# Nanobody swaps against an NADPH-dependent FMN reductase-like protein

The target is an NADPH-dependent FMN reductase-like domain-containing protein from unclassified Armatimonadota.

Target sequence: MHILGLAGSARRESLNRHLLKYLLGEIQSRGHQTETFEFSEVPLPLYDGDLEAESGLPDEVLQLRSAILAADAVVITSPEFNASITPLLKNAIDWASRTDQETGQANVWAGKVVMLAGASPGGLGGLRALRVVREVLNEVMAITVPQQVSVGGGLSAYGPDGQLANERTKALSDGAITAFLQMAERLKA

Starting nanobody, numbered sequentially: QVQLQESGGGLVQAGGSLRLSCAASGRTLSGYVMGWFRQAPGKEREFVAAVNARGDSTYYADSVKGRFTISRDNAKNTVFLQMNSLKPEDTAVYYCAGRPGYDVTLTGKRRIYWGKGTQVTVSS

All structures and binding changes here are computed predictions, not measurements.

## CDR3 and CDR1

Problem. What does the binder swap Arg110→Leu do in CDR3?

Solution. The variant is a poorer predicted binder than the starting design. Arg110 lies against the target's Leu62 and Glu102 and forms salt bridges with its Asp100 and Glu102. Leucine cannot pair with those acids, a likely cause, though the variant has no reliable pose to inspect.

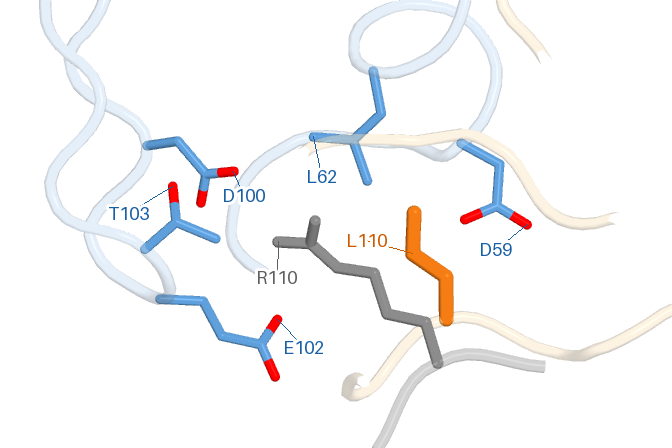
Arg110→Leu overlaid on the starting pose near target Leu62, Asp100 and Glu102, with the old side chain gray, the new orange and target residues blue. The close-ups each come from a single predicted structure, whose polar contacts are dashed; the text goes by what most predictions agree on, which may be fewer bonds.

Problem. How does Ser30→Leu fare in CDR1?

Solution. Predicted affinity rises sharply, making this the current lead. Serine hydrogen-bonds to the target's Glu35, whereas leucine packs against Glu35, Phe37 and Ala67 and keeps the backbone hydrogen bond to Gln63. Binder Arg27 also gains a hydrogen bond to the backbone of target Glu41. Covering this partly nonpolar patch seems worth more than serine's polar contact.

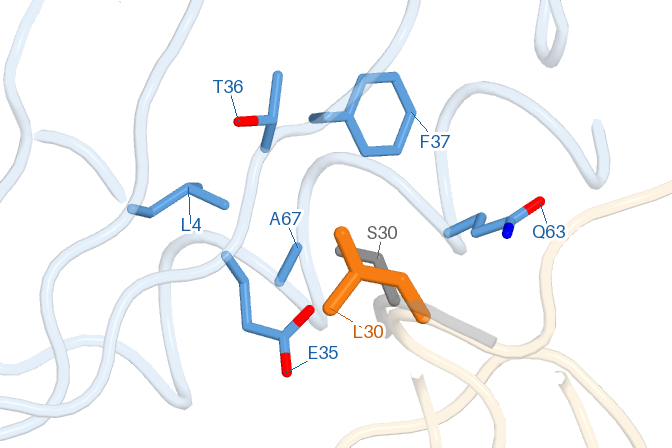
Ser30→Leu beside target Glu35, Phe37, Gln63 and Ala67.

Problem. What follows from Leu30→Gln and Tyr32→Val in CDR1, with Pro100→Trp in CDR3?

Solution. The variant scores far below the current lead. In the lead, Leu30 covers the Phe37 patch, Tyr32 rests on target Gln63, and Pro100 fits against target Asp59, Leu62 and Gln63. The swaps add polarity, remove an aromatic ring and introduce bulk, respectively. Without a trustworthy pose, none can be singled out.

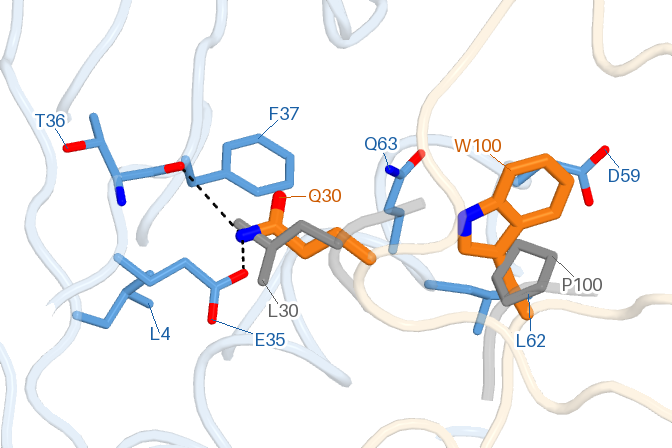
Leu30→Gln and Pro100→Trp with target Glu35, Phe37, Leu62 and Gln63.

## Around the target's Gln63 to Ala70 helix

Problem. How do Ala53→Thr in CDR2 and Gly101→Asp in CDR3 perform together?

Solution. The variant is predicted to bind more tightly, and both swaps carry forward. Ala53 only grazes the target's Ser66, while threonine brushes Ala70 too. Asp101 keeps glycine's backbone hydrogen bond to Ser66, and binder Arg54 gains packing on Ala70. The fit may be snugger, but neither swap can claim the credit alone.

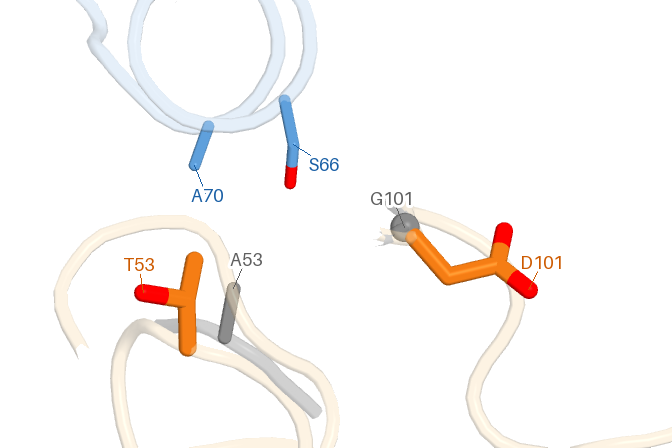
Gly101→Asp and Ala53→Thr near target Ser66 and Ala70.

Problem. What is the effect of Thr28→Ile in CDR1?

Solution. The swap is predicted to be tolerated, scoring about level with the current lead, which stays. Both residues make a backbone hydrogen bond to the target's Gln63. Isoleucine adds packing against target Phe37, Glu38, Glu41 and Val42, and binder Arg54 no longer sits near the like-charged target Lys188. These seemingly helpful changes leave the lack of gain unexplained.

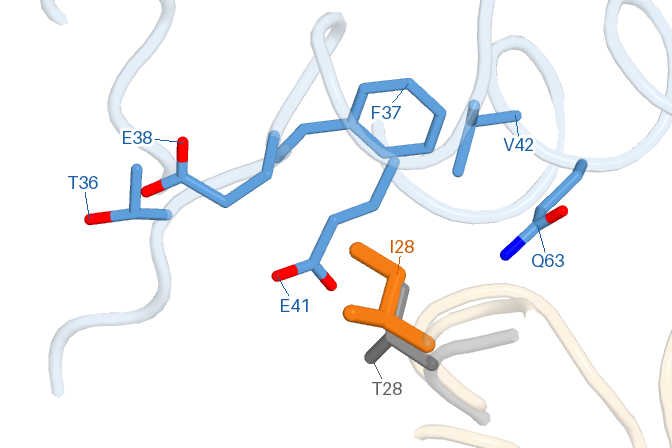
Thr28→Ile among target Phe37, Glu38, Glu41, Val42 and Gln63.

Problem. How does Thr53→Glu fare in CDR2?

Solution. Predicted affinity falls steeply. Where threonine lightly touches the target's Ser66 and Ala70, glutamate presses on Ala70, and binder Arg27 loses its bond to the backbone of target Glu41. A longer, charged side chain probably suits this spot poorly, since alanine offers no partner for a carboxylate.

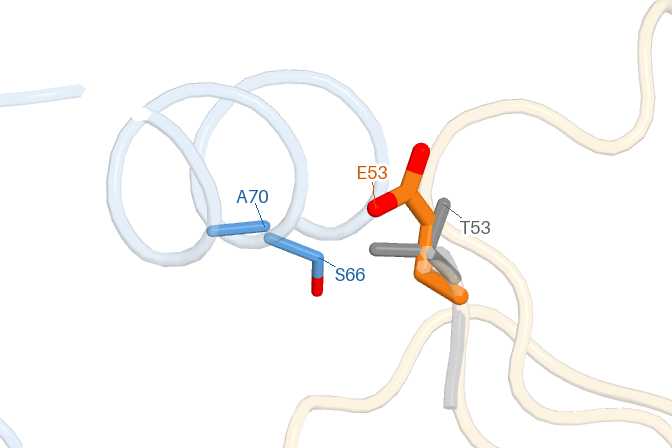
Thr53→Glu beside target Ser66 and Ala70.

## The acidic patches and the Phe37 surface

Problem. What happens with Tyr113→Met in CDR3?

Solution. This is a poorer predicted binder than the current lead. Tyrosine packs on the target's Asp59 and hydrogen-bonds to it, while methionine, lacking the ring and hydroxyl, makes no lasting contact. Binder Arg27 also loses its packing on target Gln63. A new salt bridge from binder Arg111 to Asp59 apparently fails to compensate.

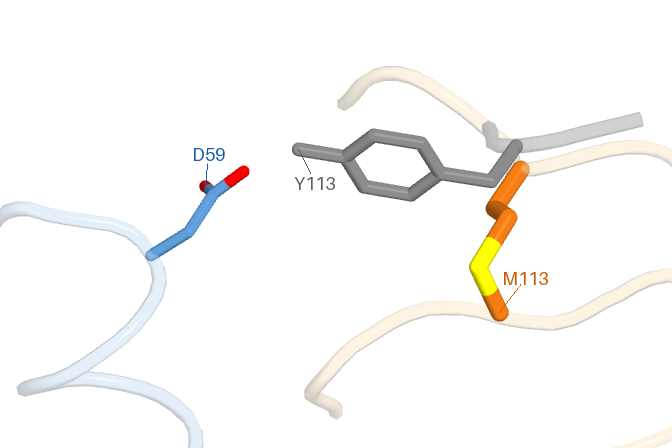
Tyr113→Met beside target Asp59.

Problem. What comes of Thr28→Ser and Leu30→His in CDR1, plus Tyr102→His in CDR3?

Solution. The combination is predicted to be very damaging. Ser28 keeps the backbone bond to target Gln63. His30 gains a hydrogen bond to target Glu35 and still meets Phe37, but gives up Ala67. His102 holds target Leu69 but loses Ala70. Binder Arg27 also loses target Glu41 and Val42, and binder Arg54 loses its salt bridge to target Asp72. Reduced nonpolar packing may contribute, but the swaps are not separated.

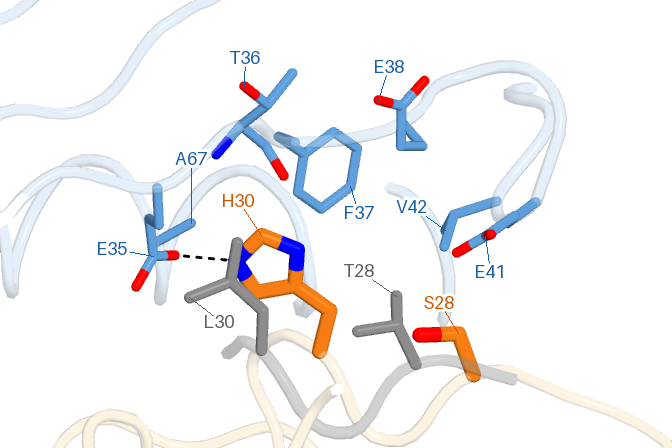
Leu30→His and Thr28→Ser near target Glu35, Phe37, Glu41 and Ala67.

Problem. How does Arg110→Ser compare with the current lead?

Solution. It is predicted to bind much more weakly. Arginine's packing on target Leu62 and Glu102 and its salt bridges to Asp100 and Glu102 disappear, with serine making no stable contact. Binder Thr28 gains a backbone bond to target Glu41, to little apparent benefit. Together with the leucine result, this suggests that position 110 needs reach and positive charge.

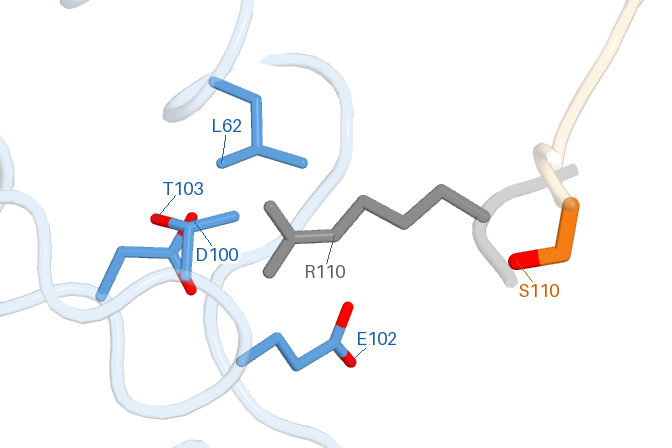
Arg110→Ser near target Leu62, Asp100 and Glu102.

Problem. What do Leu30→His and Gly31→Leu in CDR1 do alongside Arg110→Ile?

Solution. The variant scores well below the current lead and docks differently. His30 leaves the Phe37 patch for target Glu41, packing on it and bonding to its backbone. Leu31 trades glycine's backbone bond to target Ser66 for one to Gln63, and packs on Val42. Ile110 has no lasting contact. Lost salt bridges and added bulk at 31 could both favor the shift.

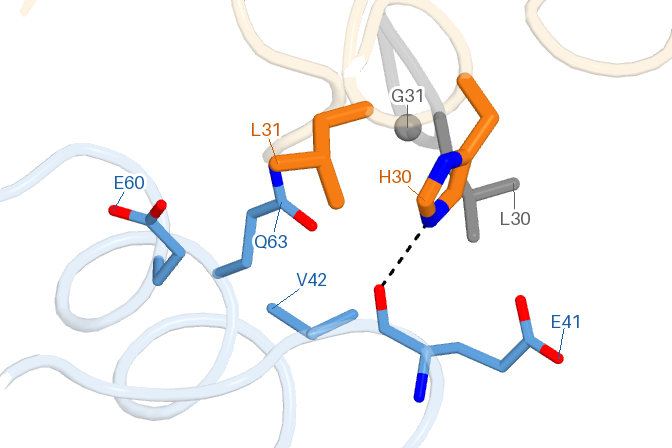
Leu30→His and Gly31→Leu, with the binders overlaid, near target Glu41, Val42, Glu60 and Gln63.

## The loops along the helix face

Problem. How does Gly31→Leu fare when paired with Pro100→Arg?

Solution. Predicted affinity falls a long way. In the current lead, Gly31 bonds through its backbone to target Ser66, and Pro100 nestles against Asp59, Leu62 and Gln63. Both replacements are larger and could crowd the helix, but no dependable pose is available to check this.

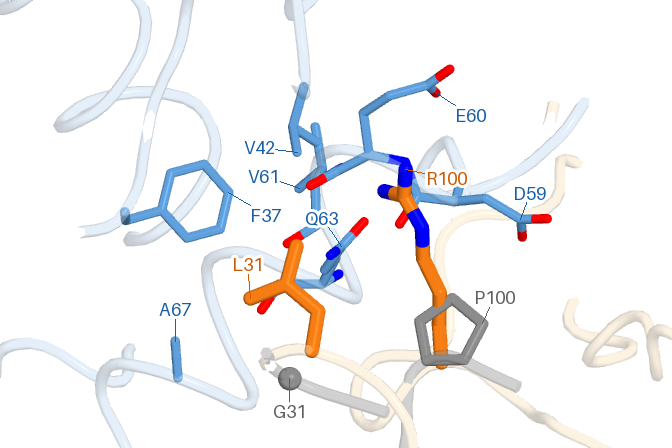
Pro100→Arg and Gly31→Leu overlaid on the lead's pose near target Phe37, Asp59, Gln63 and Ala67.

Problem. What results from Thr53→Leu in CDR2 with Lys109→Arg in CDR3?

Solution. The variant is a much poorer predicted binder. Leu53 packs against target Ser66 and Ala70, which threonine only skims, and binder Gly31 loses its backbone bond to Ser66. Arg109, like lysine, hardly reaches target Glu102. Limited room at 53 would fit both this and the glutamate result, although the swap at 109 may contribute.

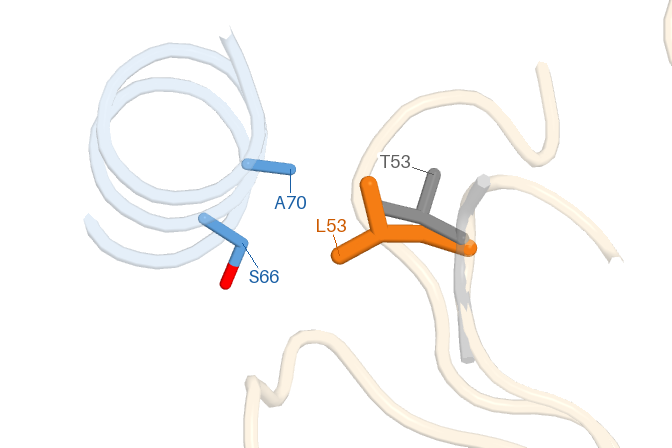
Thr53→Leu beside target Ser66 and Ala70.

Problem. What is the effect of Tyr32→Phe in CDR1, with Tyr102→Leu and Ile112→Leu in CDR3?

Solution. The set is predicted to be advantageous and becomes the current lead. Phe32 packs on target Gln63 as tyrosine does, Leu102 keeps Leu69 but releases Ala70, and neither residue at 112 holds a target contact. Binder Arg27 gains a hydrogen bond to Gln63 while losing target Glu41, Val42 and Glu60. The contacts do not clearly explain the gain or assign it to one swap.

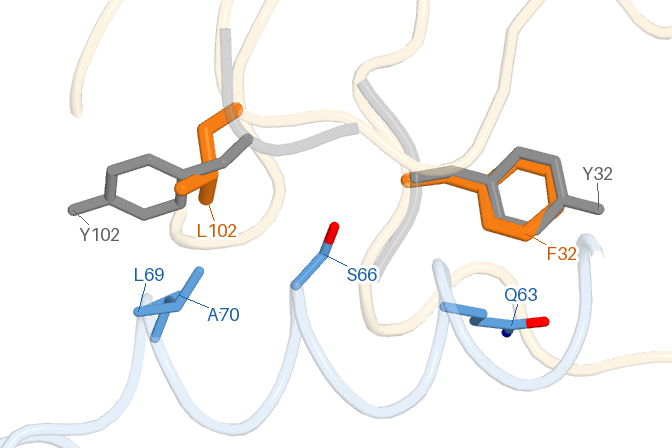
Tyr102→Leu and Tyr32→Phe with target Gln63, Ser66, Leu69 and Ala70.

Problem. How do Gly31→Gln, Phe32→Trp and Leu102→Tyr perform together?

Solution. The variant scores far below the current lead. Gly31 now only grazes the helix, whereas Gln31 hydrogen-bonds to target Glu35, Gln63 and Ser66 and packs on Phe37, Gln63 and Ala67. Trp32 stays on Gln63, Tyr102 regains Ala70, and binder Arg27 recovers its salt bridge to target Glu60. However, binder Thr28 and Leu30 lose their backbone bonds to Gln63, and Leu30 leaves Phe37. Glutamine may be displacing more valuable contacts, though its effect is not isolated.

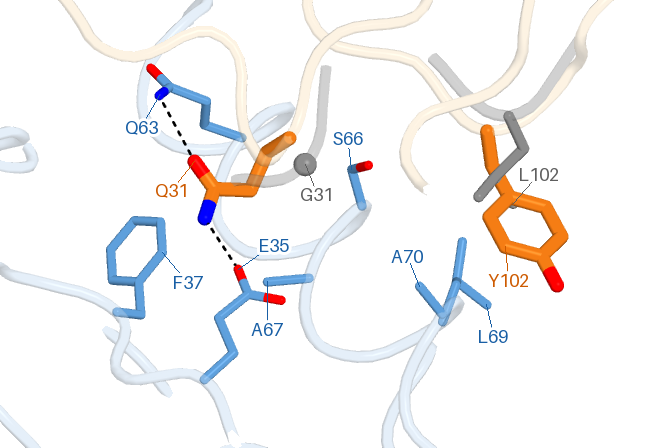
Gly31→Gln and Leu102→Tyr near target Glu35, Phe37, Gln63, Leu69 and Ala70.

Problem. What does Gly31→Leu do on its own?

Solution. It is predicted to bind far more weakly. Glycine lightly touches target Gln63, Ser66 and Ala67, and the leucine variant cannot be placed with confidence. Every variant that enlarges position 31 fares badly, suggesting too little room for a bulky side chain, or a backbone shape that needs glycine.

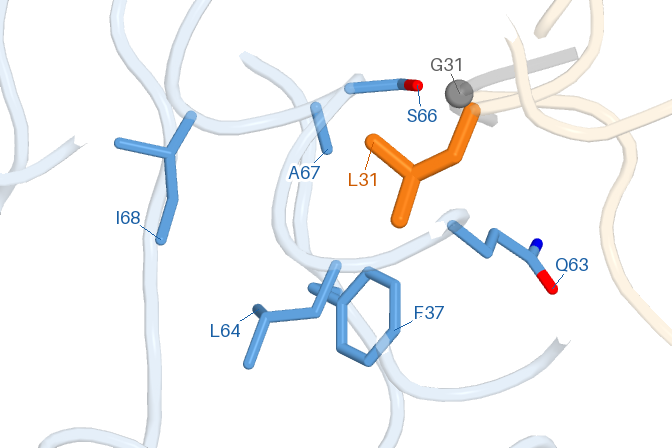
Gly31→Leu overlaid on the lead's pose near target Phe37, Gln63, Ser66 and Ala67.

## What this target wants from a binder

The best design carries Ser30→Leu, Tyr32→Phe, Ala53→Thr, Gly101→Asp, Tyr102→Leu and Ile112→Leu. It is a far better predicted binder than the start, with a confidently modelled interface.

Final sequence: QVQLQESGGGLVQAGGSLRLSCAASGRTLLGFVMGWFRQAPGKEREFVAAVNTRGDSTYYADSVKGRFTISRDNAKNTVFLQMNSLKPEDTAVYYCAGRPDLDVTLTGKRRLYWGKGTQVTVSS

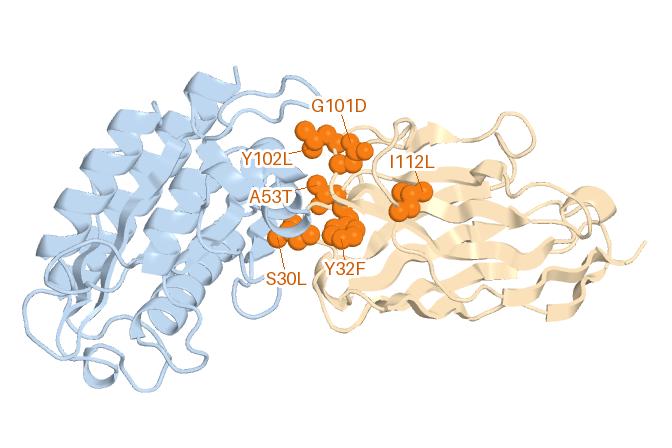
The whole final complex, with the target pale blue, the binder pale orange and side chains that differ from the start as orange spheres.

The predictions favor a nonpolar leucine at binder position 30 against target Phe37, arginine at 110 for target Asp100 and Glu102, and tyrosine at 113 for target Asp59. Single swaps support each choice.

Along the helix, they favor keeping the backbone bonds from binder positions 28 and 30 to Gln63, and from 101 to Ser66. Phe32, Pro100 and Leu102 supply packing, while Arg54 pairs with target Asp72 and Asn74 bonds to target Glu35, though none of these is tested alone. Position 28 tolerates threonine or isoleucine.

The predictions favor glycine at 31 and a small residue such as threonine at 53. They argue against bulk at either site, against removing the charge at 110, and against new contacts that displace CDR1 from Phe37 and Gln63.